Tracing mutations in a minibinder against a Hyphomicrobiales nuclease

The target is a nuclease from Hyphomicrobiales, possibly a single domain of it.

Target sequence: MNIRTLLLTSLGIPVYMLVPSPSTAGADFPLCGFEKRHQCVVDGDTFWYQGTKYRLYEIDAPEVGDGAKCRQEYDFGMKATYLLQSLWQSGITSITQHGLDRYGRTLVTVQTGNGDASGQILEAGLAEPFGGRVRADWCSGS

Starting minibinder: DETIEELLEKAFPRFESSLAAFKKSKKNNGKKPSPEVGRSLEVSYDNFEDALNALESSEGSDSVLVGGFTIKELKSFLSKFLKYLQ

Predicted starting complex, target first:
């Protein structure tokens, strides 16, 4: 029996503990283009990670596309988008799935080194809790 | 309560409208679209692709028409759009 075989058995380390830990610290998270999407940010609550599209669970960010009802909503939506980009580039530590929405998007909670990402976006005032009393009106203060 | 067909019926015209605005902005700005119009096109493209993929995965999708188009024809619009960006 060779030394390498003994090391593997004596260590008792599961194979999944020997693979490099996935981390996004220092990773590039550009805004999504039209090319093959692997890792990019769509808007303030939607992103691609490792070829999978995710939506943040139970928050609603301002619209940045055709759905933005005013300039202020667009501006807040872009701030939320850049915050999400910054959070992912600082490091995703875990992703917890909560099933699918009606569009078939995977709903997730995401942890960073500084805690829950959705909590950080909400505290910044750049999203509202989804399913609250009324959907936020991002245009009333403009 | 909205069906996937109903969602796609909304998403496709929004994508077409955003694409028309993108082309107009590109023409007016010397082939460089405004950042706002570019972002709008990207998001509407993403929503249209999501709805189209969801419908394509559903039972009986080969017979469904959206705005008078089949799923195959709608995917052809996506292909032409991506080629246009080249």
């Amino acid at each position: 029996m060779n030394i390498r075989t003994l090391l593997l058995t004596s260590l008792g380390i599961p194979v999944y503990m020997l693979v490099p830990s996935p981390s996004t610290a220092g990773a590039d998270f550009p805004l999504c283009g039209f090319e093959k999407r692997h890792q990019c940010v769509v808007d303030g609550d939607t992103f691609w990670y490792q070829g999978t599209k995710y939506r943040l669970y139970e928050i609603d960010a301002p619209e940045v596309g055709d759905g933005a009802k005013c300039r202020q909503e667009y501006d807040f939506g872009m701030k939320a988008t850049y915050l999400l980009q910054s959070l992912w580039q600082s490091g995703i530590t875990s992703i917890t799935q909560h099933g699918l929405d009606r569009y078939g998007r995977t709903l997730v909670t995401v942890q960073t080194g500084n805690g829950d990402a959705s909590g950080q976006i909400l505290e910044a005032g750049l999203a509202e809790p989804f399913g609250g009393r009324v959907r936020a009106d991002w245009c009333s203060g403009s | 309560d909205e069906t996937i067909e109903e969602l796609l019926e909304k998403a496709f015209p929004r994508f077409e409208s955003s694409l028309a605005a993108f082309k107009k902005s590109k023409k007016n700005n010397g082939k460089k679209p405004s950042p706002e119009v570019g972002r709008s096109l990207e998001v509407s493209y993403d929503n249209f692709e999501d709805a189209l993929n969801a419908l394509e995965s559903s039972e009986g999708s080969d017979s469904v028409l959206v705005g008078g188009f089949t799923i195959k024809e709608l995917k052809s619009f996506l292909s032409k759009f991506l080629k246009y960006l080249q």

All structures and binding changes described here are computed predictions, not measurements.

With serine 18 to lysine and leucine 41 to tyrosine in place, the binder is predicted to fall far below its parent, the starting design. In the parent, Ser18 grazes the target's Asp66 and Leu41 rests against the target's Phe34. The mutant cannot be placed reliably on the target, so its contacts cannot show which mutation is responsible. Both are dropped.

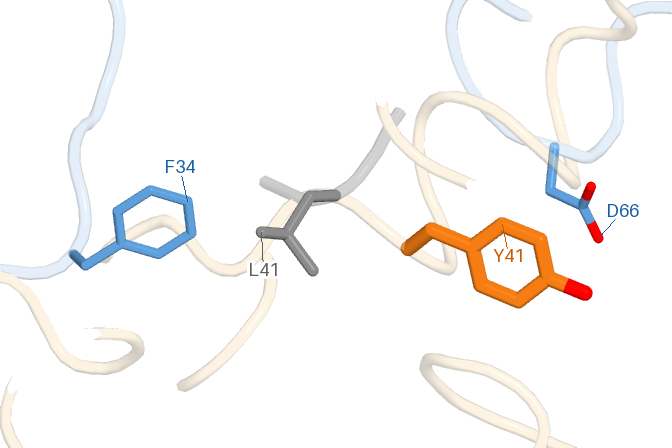
Leucine 41 to tyrosine, overlaid on the parent's pose near target Phe34 and Asp66, with the old side chain gray, the new one orange and target residues blue. Here and below, any dashes link polar atoms that lie close in one sampled model; the discussion ignores those that don't recur across predictions.

The serine 18 to histidine mutant, modelled with the target, is seemingly a weaker binder and is set aside. Its placement is also uncertain. The binder's Ser18 makes only a glancing contact with target Asp66, so the cost may come from fitting a ring where a small side chain sat.

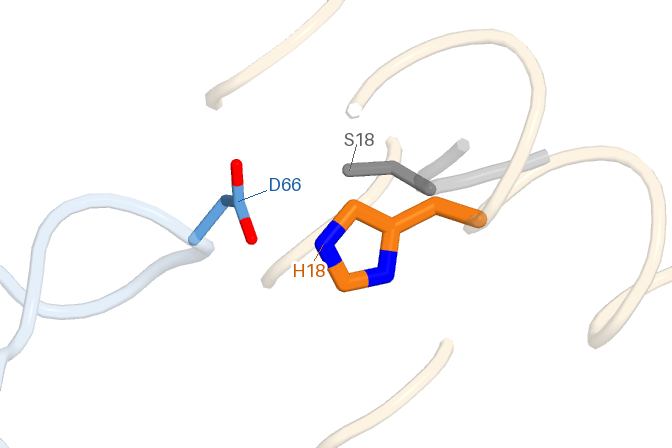
Serine 18 to histidine, shown with target Asp66.

For the binder carrying glutamate 42 to lysine and tyrosine 45 to lysine, predicted association is strongly disfavored. The parent's Glu42 lies along target Cys32, Gly33 and Phe34, and its Tyr45 touches target Phe34 and Arg37. The mutant has no dependable pose, but lysines plausibly suit neither that aromatic ring nor the positive arginine. The parent stays.

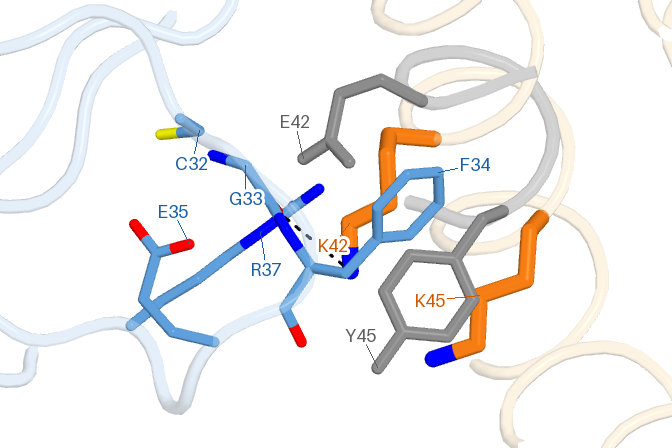
Glutamate 42 to lysine and tyrosine 45 to lysine, with target Cys32, Gly33, Phe34 and Arg37.

With glutamate 36 and arginine 39 both changed to leucine, the modelled binder appears to underperform the parent badly. The parent's Glu36 forms a salt bridge with target Arg71 and leans on Tyr74. Its Arg39 lies against target Leu31, Val64 and Met78 and hydrogen-bonds to the backbone of target Val42. Leucine can supply neither polar interaction, which may explain why no trustworthy complex emerges. Neither mutation is kept.

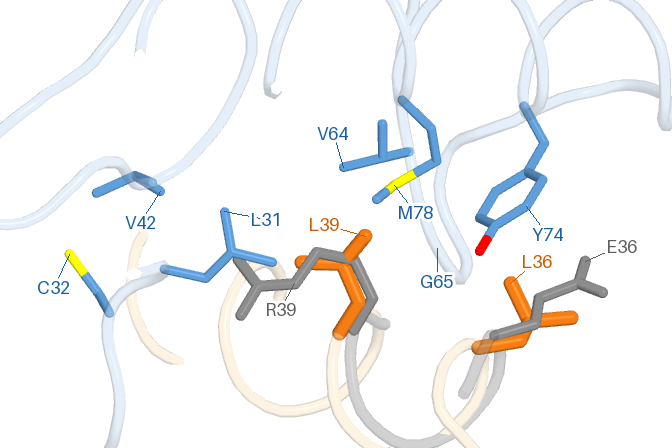
Glutamate 36 to leucine and arginine 39 to leucine, with target Leu31, Val42, Val64, Tyr74 and Met78.

The mutant with glutamate 2 to valine and glutamate 49 to aspartate is predicted to bind about as well as the parent, which is retained. The binder's Glu2 brushed target Arg102, whereas Val2 touches target Tyr103. The shorter Asp49 loses the salt bridge to target Arg37. Elsewhere, the binder's Glu6 engages target Arg102 and Tyr103, and its Gln86 reaches target Phe34, while its Leu7 and Leu85 lose their contacts. Gains and losses may simply cancel.

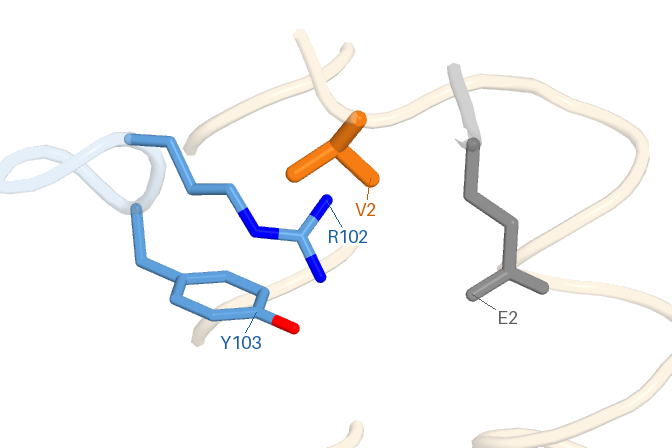
Glutamate 2 to valine near target Arg102 and Tyr103, with the parent overlaid on the mutant's pose.

For the binder carrying glycine 38 to valine, computed association is on par with the parent. Like the glycine, Val38 only skims target Phe34, so the added bulk seems to buy little. The binder's Val43 and Leu85 slip away from target Gly65 and Phe34, respectively. The glycine stays.

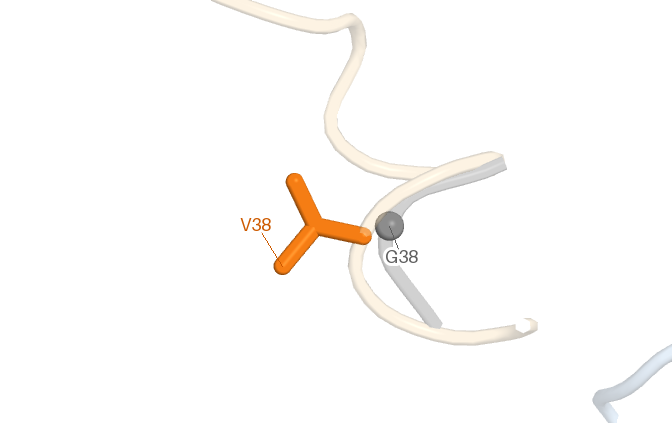
Glycine 38 to valine, with no target residue close enough to be drawn.

With serine 17 to arginine and glutamate 42 to leucine in place, the binder is predicted to outbind the parent. Its Ser17 had no lasting partner, but Arg17 forms a salt bridge with target Asp66. Its Leu42 covers the same target residues as the glutamate, Cys32, Gly33 and Phe34, and a nonpolar side chain probably suits them better. The binder's Asp46, Asp50 and Gln86 also gain contacts with target Lys53, Arg105 and Phe34, respectively. The two mutations share the credit, and this mutant becomes the parent.

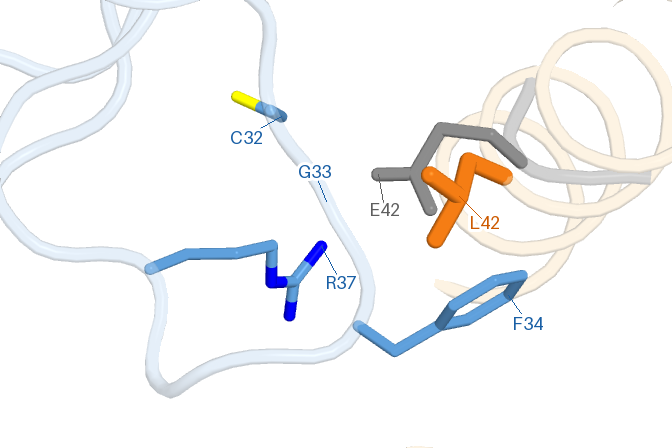
Glutamate 42 to leucine, with target Cys32, Gly33, Phe34 and Arg37.

The mutant with serine 40 to arginine and serine 44 to aspartate is seemingly a stronger binder in the modelled complex. The parent's Ser40 touched target Gly65 and hydrogen-bonded to the backbone of target Asp66. Now the binder's Arg40 bonds to the Gly65 backbone and stretches to target Tyr74. Its Asp44, replacing a serine with no stable contact, settles against Gly65 and Asp66 and takes over the Asp66 backbone bond. Together they appear to hold this target loop more fully, and both are carried forward.

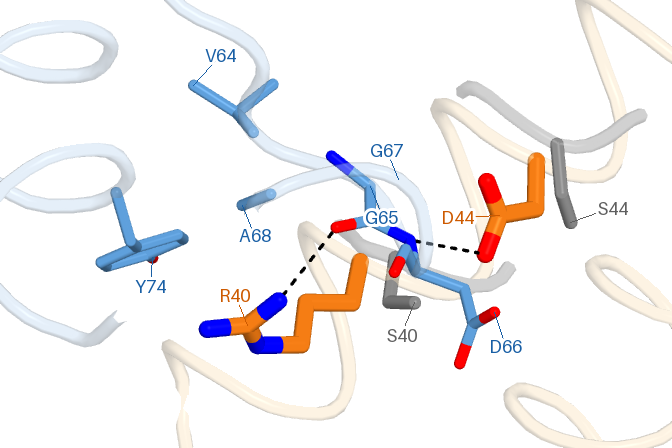
Serine 40 to arginine and serine 44 to aspartate, with target Gly65, Asp66 and Tyr74.

For the binder carrying arginine 17 to lysine, serine 18 to alanine and glutamate 73 to glutamine, predicted association is disfavored. Its Lys17 keeps the positive charge but not the salt bridge to target Asp66, and its Ala18 loses the faint touch on that residue. Binder position 73 has no regular target contact before or after. The lost bridge is the likeliest cause, suggesting that arginine's reach and shape matter. The parent stands.

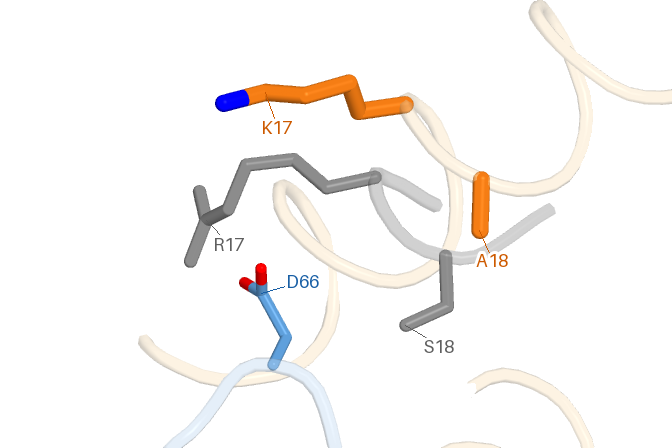
Arginine 17 to lysine and serine 18 to alanine, with target Asp66.

With leucine 7 to valine and leucine 41 to arginine in place, the binder is expected to do far worse, and both mutations are discarded. The parent's Leu7 and Leu41 meet the aromatic rings of target Tyr103 and Phe34, respectively. The mutant's pose is unreliable, but shortening one leucine and replacing the other with a charged residue could disturb those contacts or the binder's own fold.

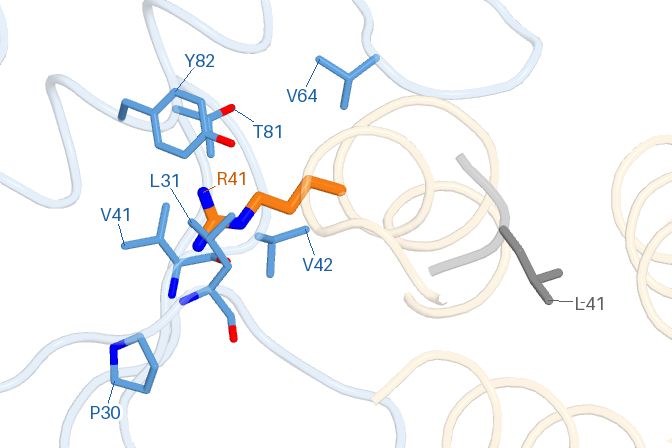
Leucine 41 to arginine, overlaid on the parent's pose, with target Pro30, Leu31, Val41, Val42 and Val64.

The mutant with arginine 40 to glutamate and alanine 51 to asparagine is seemingly a weaker binder when modelled. Its Glu40 still touches target Gly65 and Tyr74 but loses the backbone hydrogen bond, as a carboxylate cannot donate one. It also brings negative charge near target Asp66. The binder's Asn51 gains a contact with target Tyr103, yet the pair is a net loss and is not kept.

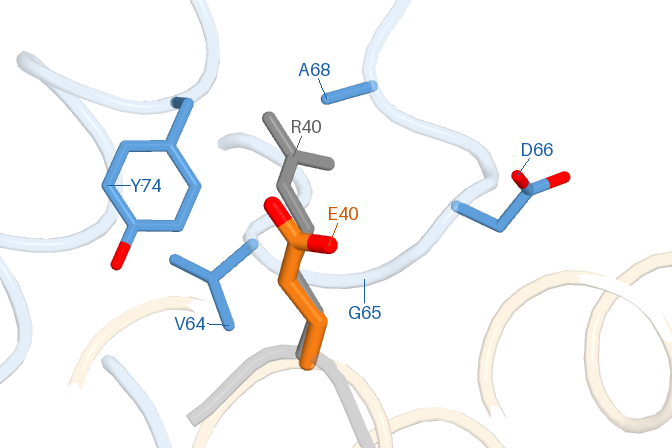
Arginine 40 to glutamate, with target Gly65, Asp66 and Tyr74.

For the binder carrying asparagine 47 to lysine, predicted association is level with the parent. Its Asn47 had no consistent contact, while Lys47 forms a salt bridge with target Glu63. A new ion pair need not help, perhaps because it barely repays the cost of shedding water and fixing a flexible side chain. The asparagine stays.

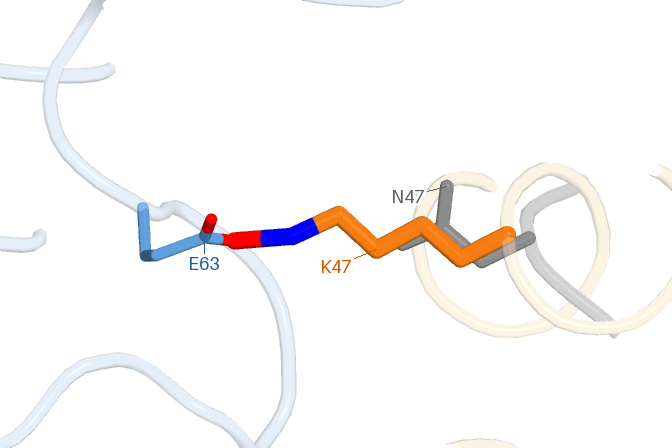
Asparagine 47 to lysine, with target Glu63.

With serine 18 to histidine, leucine 42 to lysine and aspartate 46 to tryptophan in place, the modelled binder appears to trail the parent by a wide margin. It finds no reliable pose. Tryptophan cannot reproduce the salt bridges from the binder's Asp46 to target Arg37 and Lys53, and lysine puts a charge where the binder's Leu42 met target Phe34. His18 was already unfavorable alone, so the blame cannot be divided. All three are dropped.

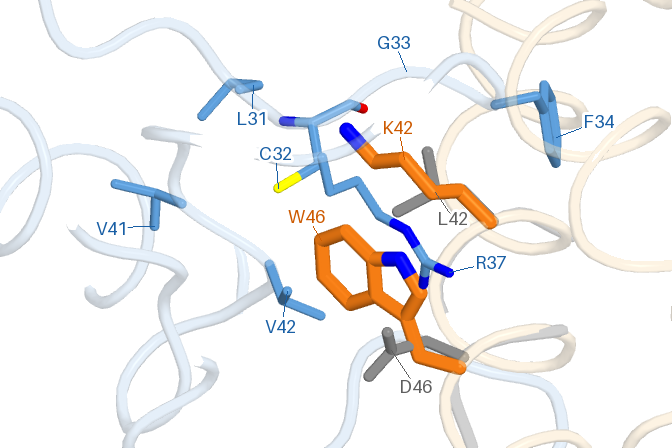
Leucine 42 to lysine and aspartate 46 to tryptophan, overlaid on the parent's pose, with target Cys32, Gly33, Phe34 and Arg37.

The glycine 38 to threonine mutant is predicted to be a stronger binder and becomes the parent. Its Thr38 sits against target Phe34, which the glycine only grazed. The binder's Phe22 also reaches that ring and its Tyr45 meets target Arg37, while its Leu41 loses Phe34 and its Leu42 loses target Cys32. Similarly sized valine brought no gain in an earlier parent, so bulk alone is an unlikely explanation. The hydroxyl or the intervening mutations may matter.

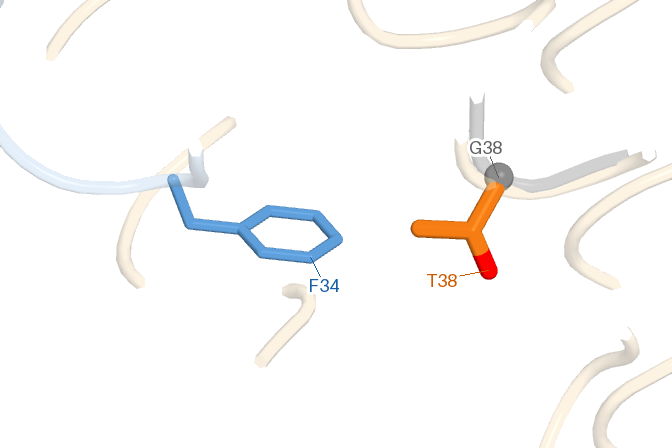
Glycine 38 to threonine, with target Phe34.

For the binder carrying leucine 7 to isoleucine, arginine 14 to asparagine and aspartate 46 to serine, computed association is disfavored. Its Ile7 keeps target Tyr103 but loses Arg102, and its Asn14 keeps target Asp66 but loses Gly67. Its Ser46 trades salt bridges with target Arg37 and Lys53, and contacts with target Val42 and Trp48, for hydrogen bonds to Lys53. The binder's Leu41 regains target Phe34, but any of the losses could outweigh that. The parent is unchanged.

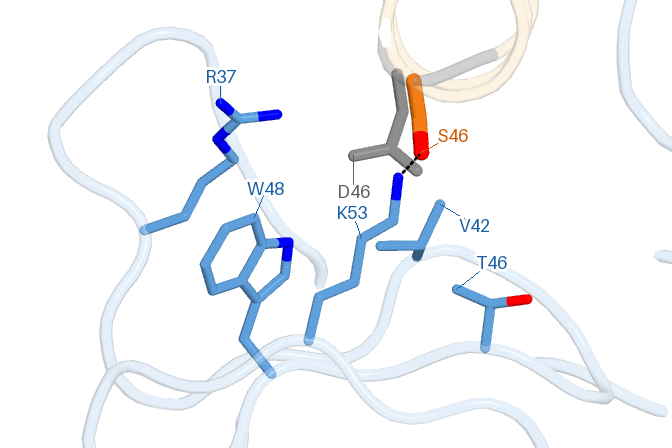
Aspartate 46 to serine, with target Arg37, Val42, Trp48 and Lys53.

With isoleucine 4 to aspartate, aspartate 46 to serine and glutamate 73 to glutamine in place, the binder is predicted to outbind the parent, and all three are kept. Its Asp4 forms a salt bridge with target Arg102, where isoleucine had no lasting contact. Its Ser46 again hydrogen-bonds to target Lys53, its Gln73 stays off the interface, and its Asp50 loses a packing contact with target Arg105. Ser46 and Gln73 have each appeared in a mutant predicted to be weaker, so Asp4 is the likeliest contributor, though it is never tested alone. The previous mutant's decline probably owes more to positions 7 and 14.

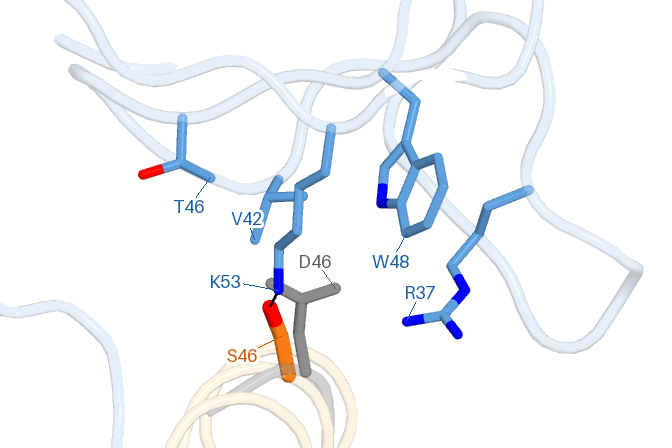
Aspartate 46 to serine, shown beside target Arg37, Val42, Trp48 and Lys53.

This mutant is the best design overall, with a confidently modelled interface and much better predicted binding than the start. It carries Asp4, Arg17, Thr38, Arg40, Leu42, Asp44, Ser46 and Gln73.

Final minibinder: DETDEELLEKAFPRFERSLAAFKKSKKNNGKKPSPEVTRRLLVDYSNFEDALNALESSEGSDSVLVGGFTIKQLKSFLSKFLKYLQ

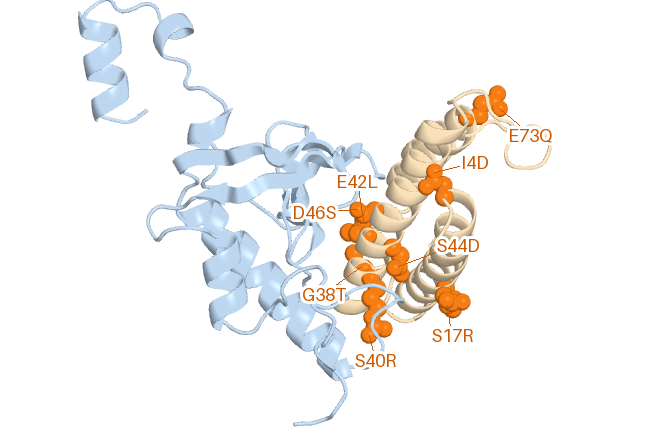
The whole final complex, with the target pale blue, the binder pale orange and side chains that differ from the start as orange spheres.

The predictions favor a binder that surrounds target Phe34 with uncharged side chains, chiefly Phe22, Thr38, Leu41 and Leu42. Along the target loop from Val64 to Gly67, they favor binder arginines at 14, 17 and 40, with Asp44 bonding to the backbone. The target's basic residues suit acidic partners: binder Asp4 for Arg102, Glu36 for Arg71, Glu49 for Arg37, and Asp50 for Lys53 and Arg105. The binder's Arg39 against target Leu31 and Met78, and its Leu7 against target Tyr103, look worth preserving, while position 46 accepts aspartate or serine.

On the binder, the predictions disfavor histidine at 18. Less certainly, because these mutations come in groups, they disfavor lysine at 17, 42 or 45, tyrosine or arginine at 41, glutamate at 40, tryptophan at 46, and leucines at 36 and 39.